# Reshaping a minibinder against a homeodomain-like protein

The target is a homeodomain-like domain-containing protein from Halolactibacillus halophilus: MINMNDCIDSVRLFTEKEDIMIINFKYINGKKPKEIAKLMNRDEAQISNRIDALVSSNEWAKSLHVMQLKTKARVRELRNKKIIERHESGMSRHEISKELGIAKQTVTNVVMRWRNEKNLSES

The starting design is a 67-residue minibinder: DEEEKARRTLERLKEEVKSNPKTLTKEEFREIRSELYEIFDNVPDNEELFEEVQALLAELVIVFLAR

A model of the two together, with the target as the first chain:
């Protein structure tokens, strides 16, 4: 009951083959940590922690991580631009959600943030 | 145009990786990475191209890890 450290010590280490599988699943196959965990019979937290460890210790994995962040940011910027263009053209948030296949709350958040930024720049 | 240039560059880089996957030096990897970042910076509105760049970087990481 007292060996919390022993439980931590029993955590299975990742092999080189498993590291390659994680990179393949995450960056080539586009799978999320939860999906990877199921495929490898591991906890989601173990998968996420291993990705973080690879990124911090491997220059190339770090480069891949940085590129994924840049890509996600650019994709989000493009999505937001599409939402605002349609909003400015007079489309309702519901119509925008249906046309772009984006959750209504996401459309609302994007429009509200844009309005706040516009109001601040005009004042 | 910049998208055509980026695609030609990407095809060249894919062939370089394919030809010498096990013998690429760390310096060669850094040069390829730099060119991929330039593609990303020069063609910001092409989601498909971003995915191709990321896929090639992942292949390089796998080559490095397999050594």
């Amino acid at each position: 009951m007292i060996n919390m450290n022993d439980c931590i010590d029993s955590v299975r280490l990742f092999t080189e083959k498993e590291d390659i599988m994680i990179i393949n699943f995450k960056y080539i196959n586009g799978k999320k940590p939860k999906e990877i965990a199921k495929l490898m019979n591991r906890d989601e937290a173990q998968i996420s922690n291993r990705i973080d460890a690879l990124v911090s210790s491997n220059e190339w994995a770090k480069s891949l991580h940085v590129m994924q962040l840049k890509t996600k940011a650019r994709v989000r910027e493009l999505r937001n631009k599409k939402i605002i263009e349609r909003h400015e053209s007079g489309m309702s948030r519901h119509e925008i959600s249906k046309e772009l296949g984006i959750a209504k709350q996401t459309v609302t958040n994007v429009v509200m943030r844009w309005r706040n930024e516009k109001n601040l720049s005009e004042s | 145009d910049e998208e055509e240039k980026a695609r030609r560059t990407l095809e060249r880089l894919k062939e370089e990786v394919k030809s010498n996957p096990k013998t690429l030096t760390k310096e060669e990897f850094r040069e390829i990475r730099s060119e991929l970042y330039e593609i990303f910076d020069n063609v910001p509105d092409n989601e498909e191209l971003f995915e191709e760049v990321q896929a090639l970087l992942a292949e390089l990481v796998i080559v490095f890890l397999a050594r």

The binder's second and third helices lie against a mostly helical site. One target stretch presents Trp60, Ser63, Leu64, Met67, Thr71 and Arg74, and another adds Ile20, Ile23 and Ile28. All structures and binding effects described here are computed, not measured. Each round modifies the best design so far, the incumbent, and only swaps that improve on it are carried forward.

## 1. Leu57Val

The predicted outcome of Leu57Val is a loss of binding. Leu57, on the binder's third helix, rests on target Met67, and the variant has no reliable pose. Valine is shorter and less comfortable in a helix, either of which could matter.

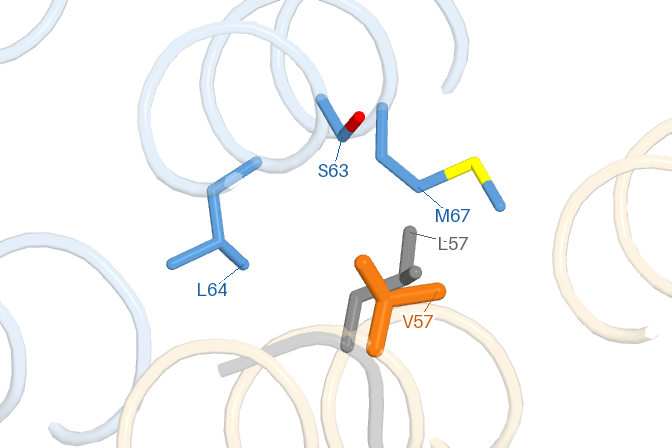
Leu57Val, with the old side chain gray, the new one orange, and target Ser63, Leu64 and Met67 blue. Dashes in these pictures mark polar contacts in a single prediction; the text goes by what most predictions agree on, which may be fewer bonds.

## 2. Arg30Leu/Leu65Lys

Our model estimates that Arg30Leu/Leu65Lys greatly diminishes binding. Binder Arg30, on the second helix, pairs with target Glu59 and leans on Trp60, while binder Leu65 grazes the surface around target Ile20. The variant cannot be placed confidently, so removing one charge or introducing the other could be responsible.

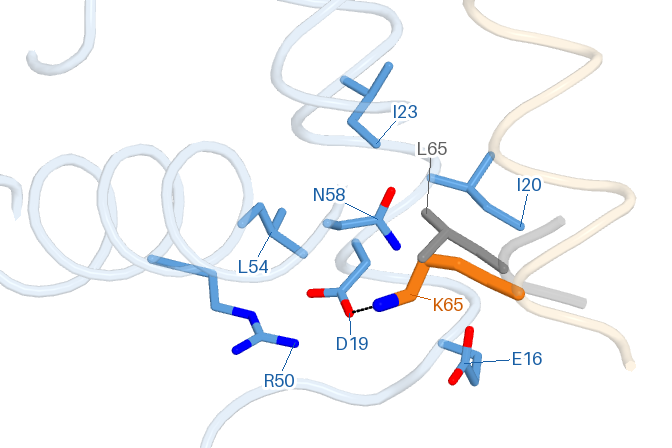
Leu65Lys near target Glu16, Asp19, Ile20, Ile23 and Asn58.

## 3. Tyr37Trp/Gln54Leu

Modelling Tyr37Trp/Gln54Leu suggests much better binding, and this becomes the incumbent. On the binder's second helix, Tyr37 touches only target Met67; tryptophan also covers Val66 and Lys70 and takes over the hydrogen bond to target Ser63 from binder Arg33.

On the third helix, Leu54 keeps glutamine's contact with target Gln68 and adds Leu64 and Met67. Both swaps plausibly bury more nonpolar surface around that methionine, and neither can take sole credit.

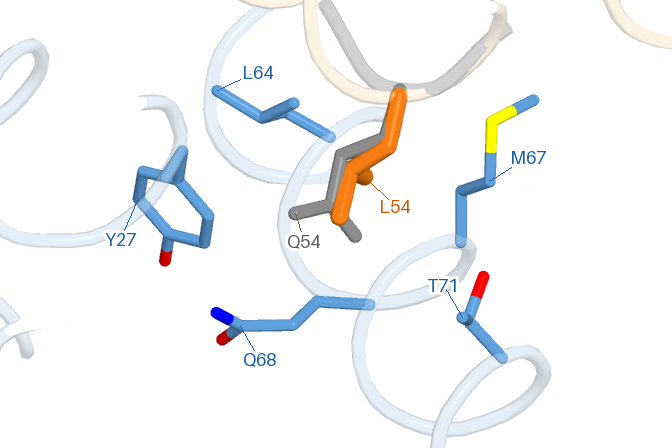
Gln54Leu among target Tyr27, Leu64, Met67, Gln68 and Thr71.

## 4. Arg30Leu/Phe50Glu

For Arg30Leu/Phe50Glu, the computed outcome is a large loss. In the incumbent, Arg30 lies against target Trp60 and third-helix Phe50 against target Arg74. Glutamate might in principle pair with that arginine, but no dependable pose emerges to separate the swaps.

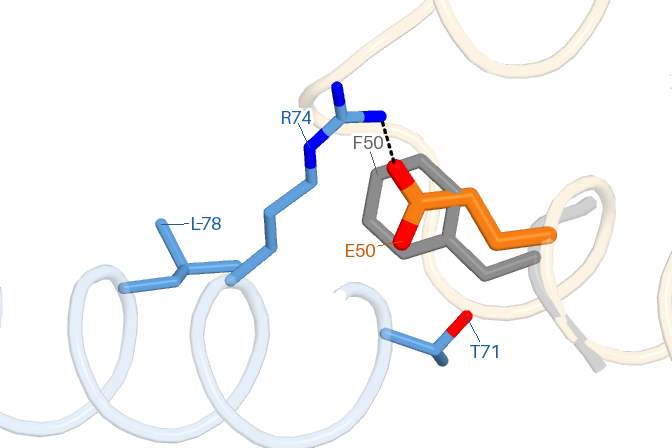
Phe50Glu beside target Thr71, Arg74 and Leu78.

## 5. Phe40Met

Our model estimates that Phe40Met weakens binding. Phe40, on the binder's second helix, spans target Met67, Lys70, Thr71 and Arg74. Methionine keeps the backbone hydrogen bond to Arg74 but no longer packs against it, so a flexible chain seems a poor substitute for the broad ring.

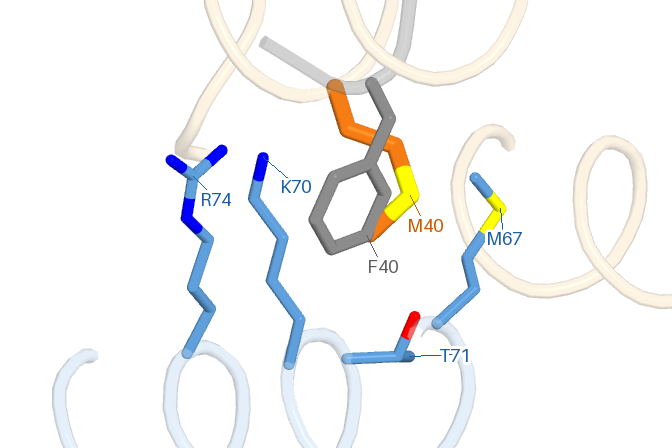
Phe40Met with target Met67, Lys70, Thr71 and Arg74.

## 6. Leu65Ile

Modelling Leu65Ile suggests poorer binding. Both side chains touch target Ile20 from the end of the binder's third helix, so the contacts do not explain the loss. Isoleucine's branching near the backbone may suit the helix less well.

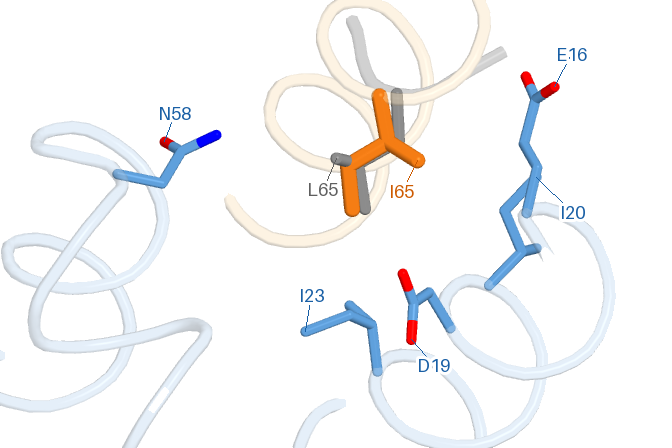
Leu65Ile near target Glu16, Asp19, Ile20, Ile23 and Asn58.

## 7. Phe40Leu/Ile62Val

The predicted result of Phe40Leu/Ile62Val is a steep drop in binding. Binder Leu40 retains the backbone hydrogen bond but packs only against target Met67. On the third helix, Val62 keeps target Ile20 while losing Ile23 and Asn24. Both smaller residues cover less of the target, and either could contribute.

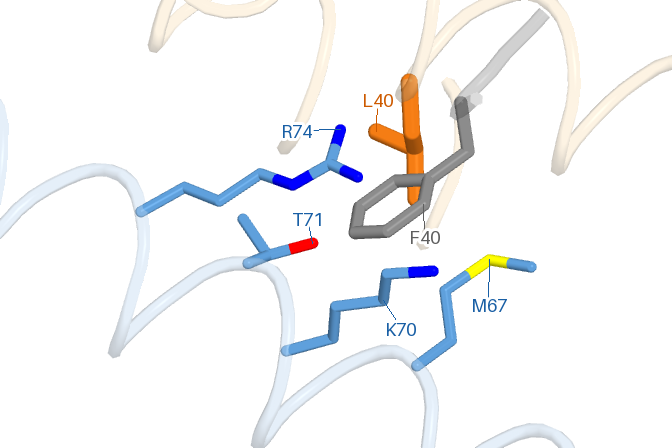
Phe40Leu with target Met67, Lys70, Thr71 and Arg74.

## 8. Phe40Leu/Asn42Glu

By our model's estimate, Phe40Leu/Asn42Glu sharply reduces binding. Binder Leu40 again packs only against target Met67, and now the backbone bond to Arg74 goes too. Binder position 42 makes no lasting contact before or after, leaving the missing ring the likelier cause.

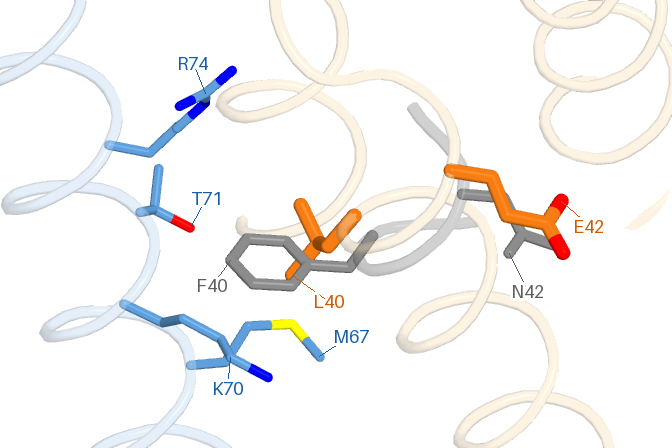
Phe40Leu/Asn42Glu with target Met67, Lys70, Thr71 and Arg74.

## 9. Phe29Glu/Phe40His

The calculation for Phe29Glu/Phe40His suggests weaker binding. Second-helix Glu29 stays against target Trp60 and adds a hydrogen bond, but binder Arg30 and Arg33 leave that ring. Binder His40 hydrogen-bonds to target Thr71 while giving up packing on Thr71 and Arg74. The new polar bonds apparently do not repay the lost contacts.

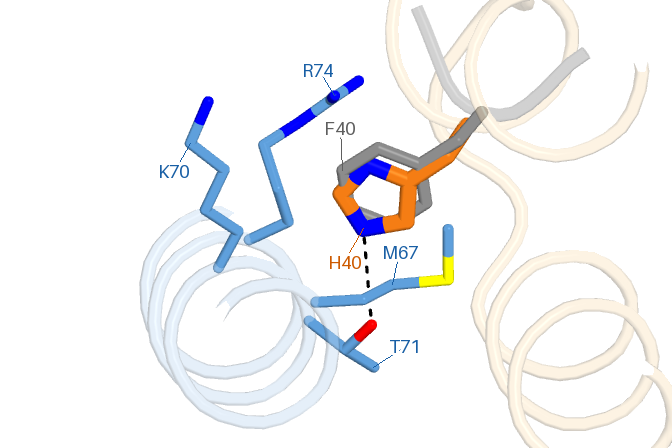
Phe40His beside target Met67, Lys70, Thr71 and Arg74.

## 10. Phe50Tyr/Arg67Glu

The expected outcome of Phe50Tyr/Arg67Glu is a large loss. Binder position 50 still meets target Arg74, and the terminal residue still only brushes target Glu16, so the contacts offer no explanation. An awkward hydroxyl or repulsion between glutamates is conceivable.

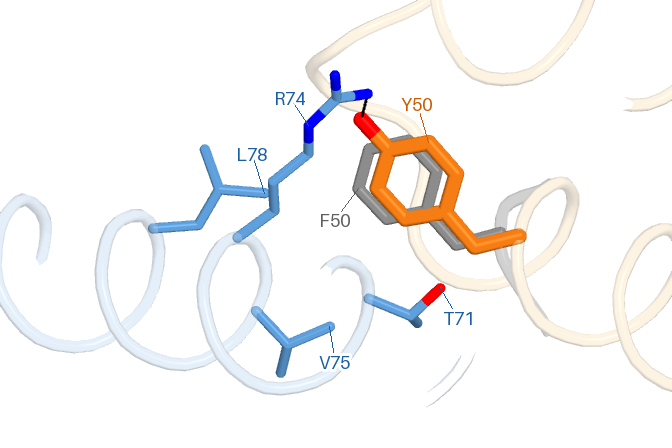
Phe50Tyr near target Thr71, Arg74, Val75 and Leu78.

## 11. Phe40Met/Leu57Lys

Our model estimates that Phe40Met/Leu57Lys severely weakens binding, and it finds no trustworthy pose. Binder Leu57 sits against target Leu64 and Met67, an unwelcoming place for a charge. Since Phe40Met alone costs less, the lysine probably adds to the damage.

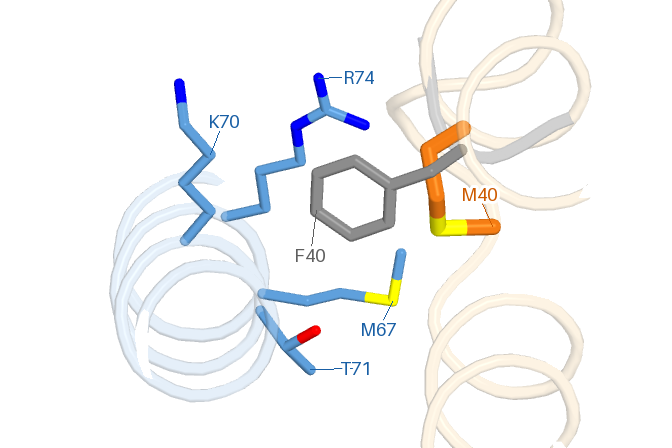
Phe40Met, with the variant laid onto the earlier design's pose, beside target Met67, Lys70, Thr71 and Arg74.

## 12. Leu54Val

Modelling Leu54Val suggests essentially unchanged binding, so the incumbent keeps leucine. Valine holds target Met67 and Gln68 and trades Leu64 for Tyr27 and Thr71. This position seems to accommodate either aliphatic shape.

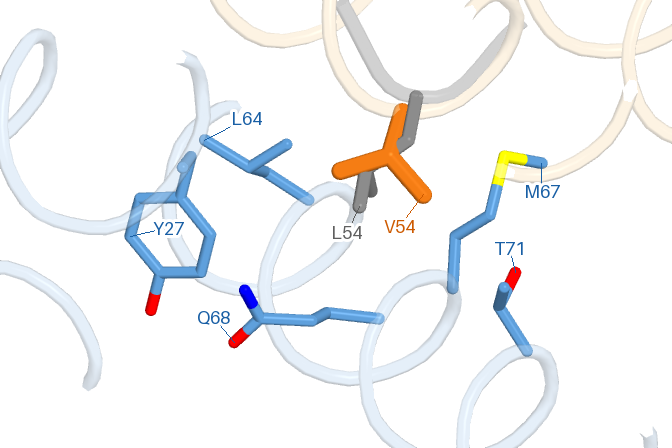
Leu54Val among target Tyr27, Leu64, Met67, Gln68 and Thr71.

## 13. Val61Pro

The computed effect of Val61Pro is a large loss of binding. Binder Val61 nestles among target Ile23, Trp60 and Leu64, and the variant lacks a convincing pose. Proline has no amide hydrogen to donate and probably distorts the third helix.

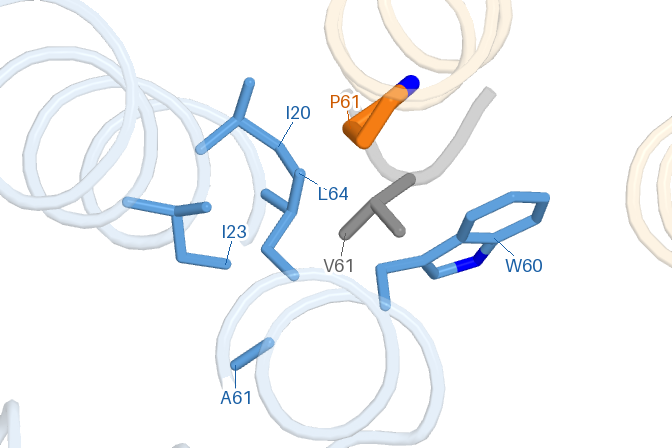
Val61Pro with target Ile20, Ile23, Trp60, Ala61 and Leu64.

## 14. Glu47Arg/Val61Leu

Our model predicts that Glu47Arg/Val61Leu greatly diminishes binding. Glu47, early in the binder's third helix, touches target Val75 and Leu78. Reversing its charge near target Arg74 could hurt, as could crowding binder Val61's niche, but the pose is too uncertain to tell.

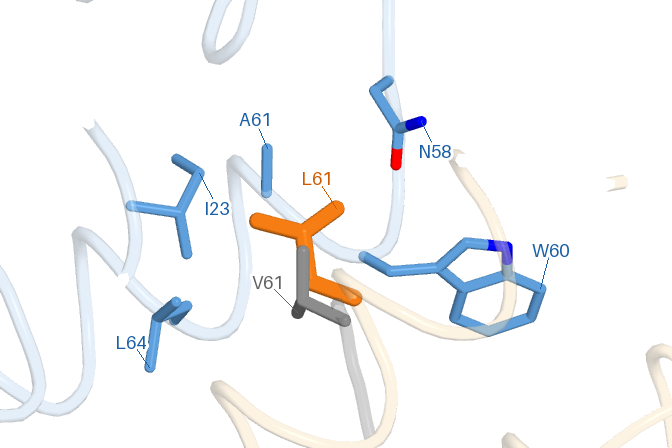
Val61Leu with target Ile23, Asn58, Trp60, Ala61 and Leu64.

## 15. Arg33Met/Trp37Val

Modelling Arg33Met/Trp37Val points to far poorer binding. Binder Met33 stays on target Trp60 but cannot form arginine's salt bridge to Glu59. Binder Val37 scarcely reaches target Met67 and loses Ser63, Val66 and Lys70. Either change could account for the fall.

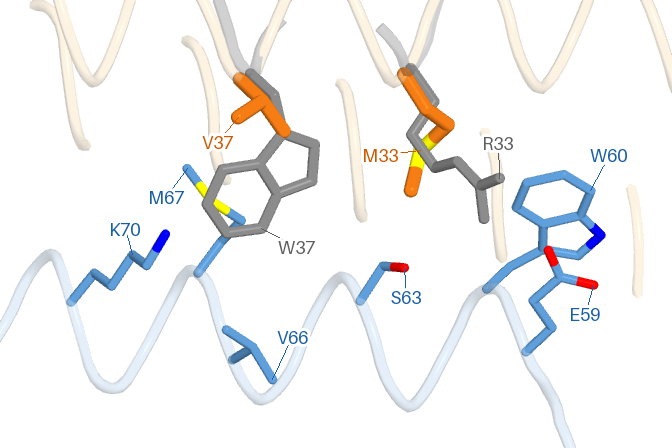
Arg33Met/Trp37Val with target Glu59, Trp60, Ser63, Val66, Met67 and Lys70.

## 16. Phe50Leu

The predicted outcome of Phe50Leu is an improvement, making a new incumbent. Leucine packs against target Arg74 as phenylalanine does. That arginine, however, exchanges its salt bridge with binder Asp41 for one with Asp45 and gains a backbone hydrogen bond with binder Val43. The smaller side chain may let it settle against the binder's loop.

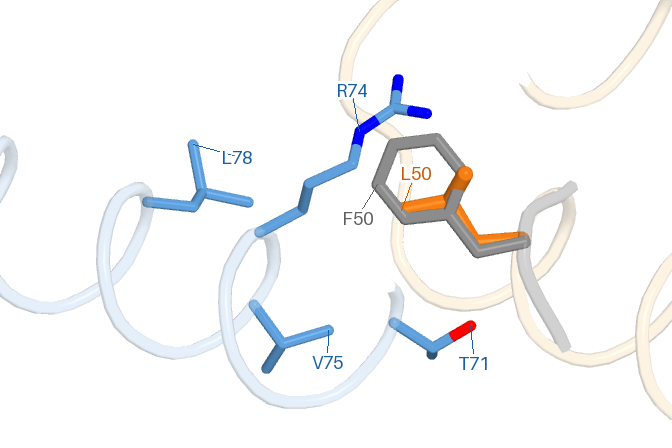
Phe50Leu near target Thr71, Arg74, Val75 and Leu78.

## 17. Phe29Gln/Ala66Ser

Our model estimates that Phe29Gln/Ala66Ser weakens binding greatly. Binder Gln29 adds a hydrogen bond to target Trp60, but binder Arg30 leaves that ring and Arg33 loses its bridge to target Glu59. Binder position 66 merely skims target Glu16 and Ile20 either way, so suspicion falls on the glutamine.

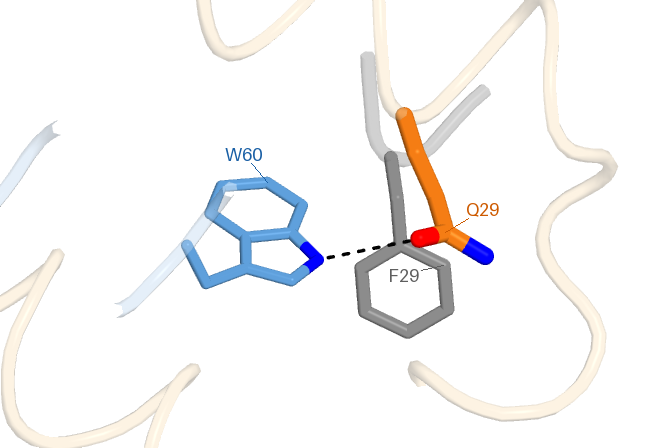
Phe29Gln beside target Trp60, with the old binder laid onto the new pose.

## 18. Phe29Gln/Glu47Ala

The calculation for Phe29Gln/Glu47Ala suggests much weaker binding. Binder Gln29 again hydrogen-bonds to target Trp60, while Ala47 nearly loses touch with target Val75. Hydrogen bonds to target Ser63 and Arg74 also disappear. The recurring losses hint that Trp60 prefers an aromatic neighbour, though no swap isolates this.

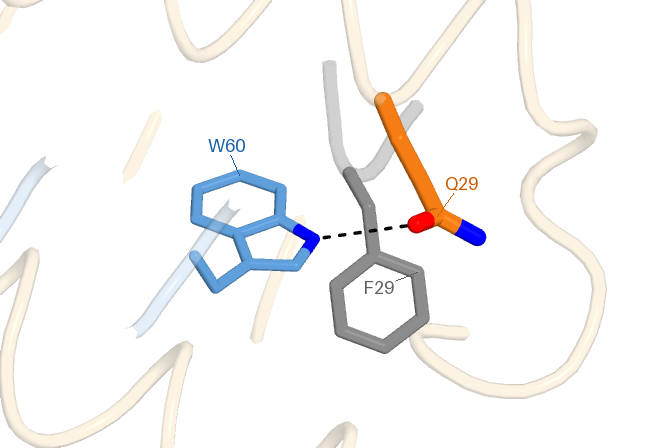
Phe29Gln beside target Trp60.

## 19. Arg30Ala

The predicted outcome of Arg30Ala is no real change, and the incumbent stands. Alanine hardly reaches target Trp60, so the arginine's packing there looks dispensable. That shifts suspicion in rounds 2 and 4 toward the accompanying swaps, although Arg30Leu is never tested alone.

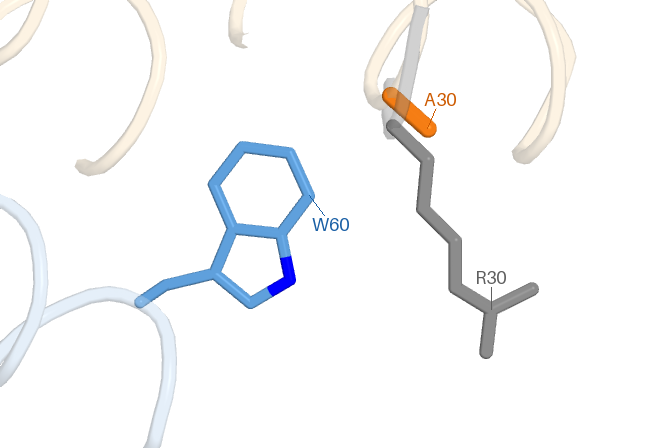
Arg30Ala beside target Trp60.

## The final design and what the target wants

The best design carries Tyr37Trp/Phe50Leu/Gln54Leu and is predicted to bind far better than the start: DEEEKARRTLERLKEEVKSNPKTLTKEEFREIRSELWEIFDNVPDNEELLEEVLALLAELVIVFLAR

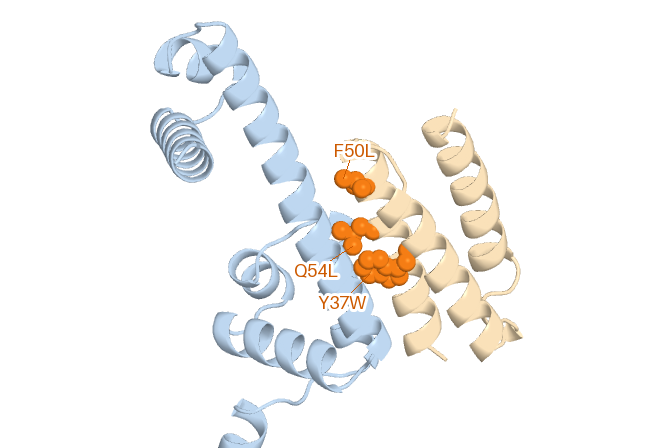
The final complex, with the target pale blue, the binder pale orange and the Tyr37Trp/Phe50Leu/Gln54Leu side chains as orange spheres.

The predictions favor a hydrophobic collar around target Met67. On the binder, that means tryptophan at 37, which also hydrogen-bonds to target Ser63, phenylalanine at 40, leucine at 57, and leucine or valine at 54. Beside target Arg74, they prefer leucine to phenylalanine at binder position 50, with the neighbouring loop supplying polar partners.

Toward target Trp60 and Ile20, they favor keeping binder Phe29, Val61, Ile62 and Leu65 for packing, and Arg33 for its salt bridge. Binder Glu47, at the other end, also seems worth retaining. Except for Leu65 and the proline at 61, this evidence comes from paired swaps. Binder position 30 tolerates alanine.

The predictions argue against trimming the large contacting rings, putting charges against nonpolar patches and introducing proline into the third helix. Here, an extra hydrogen bond is a poor trade when packing is lost with it.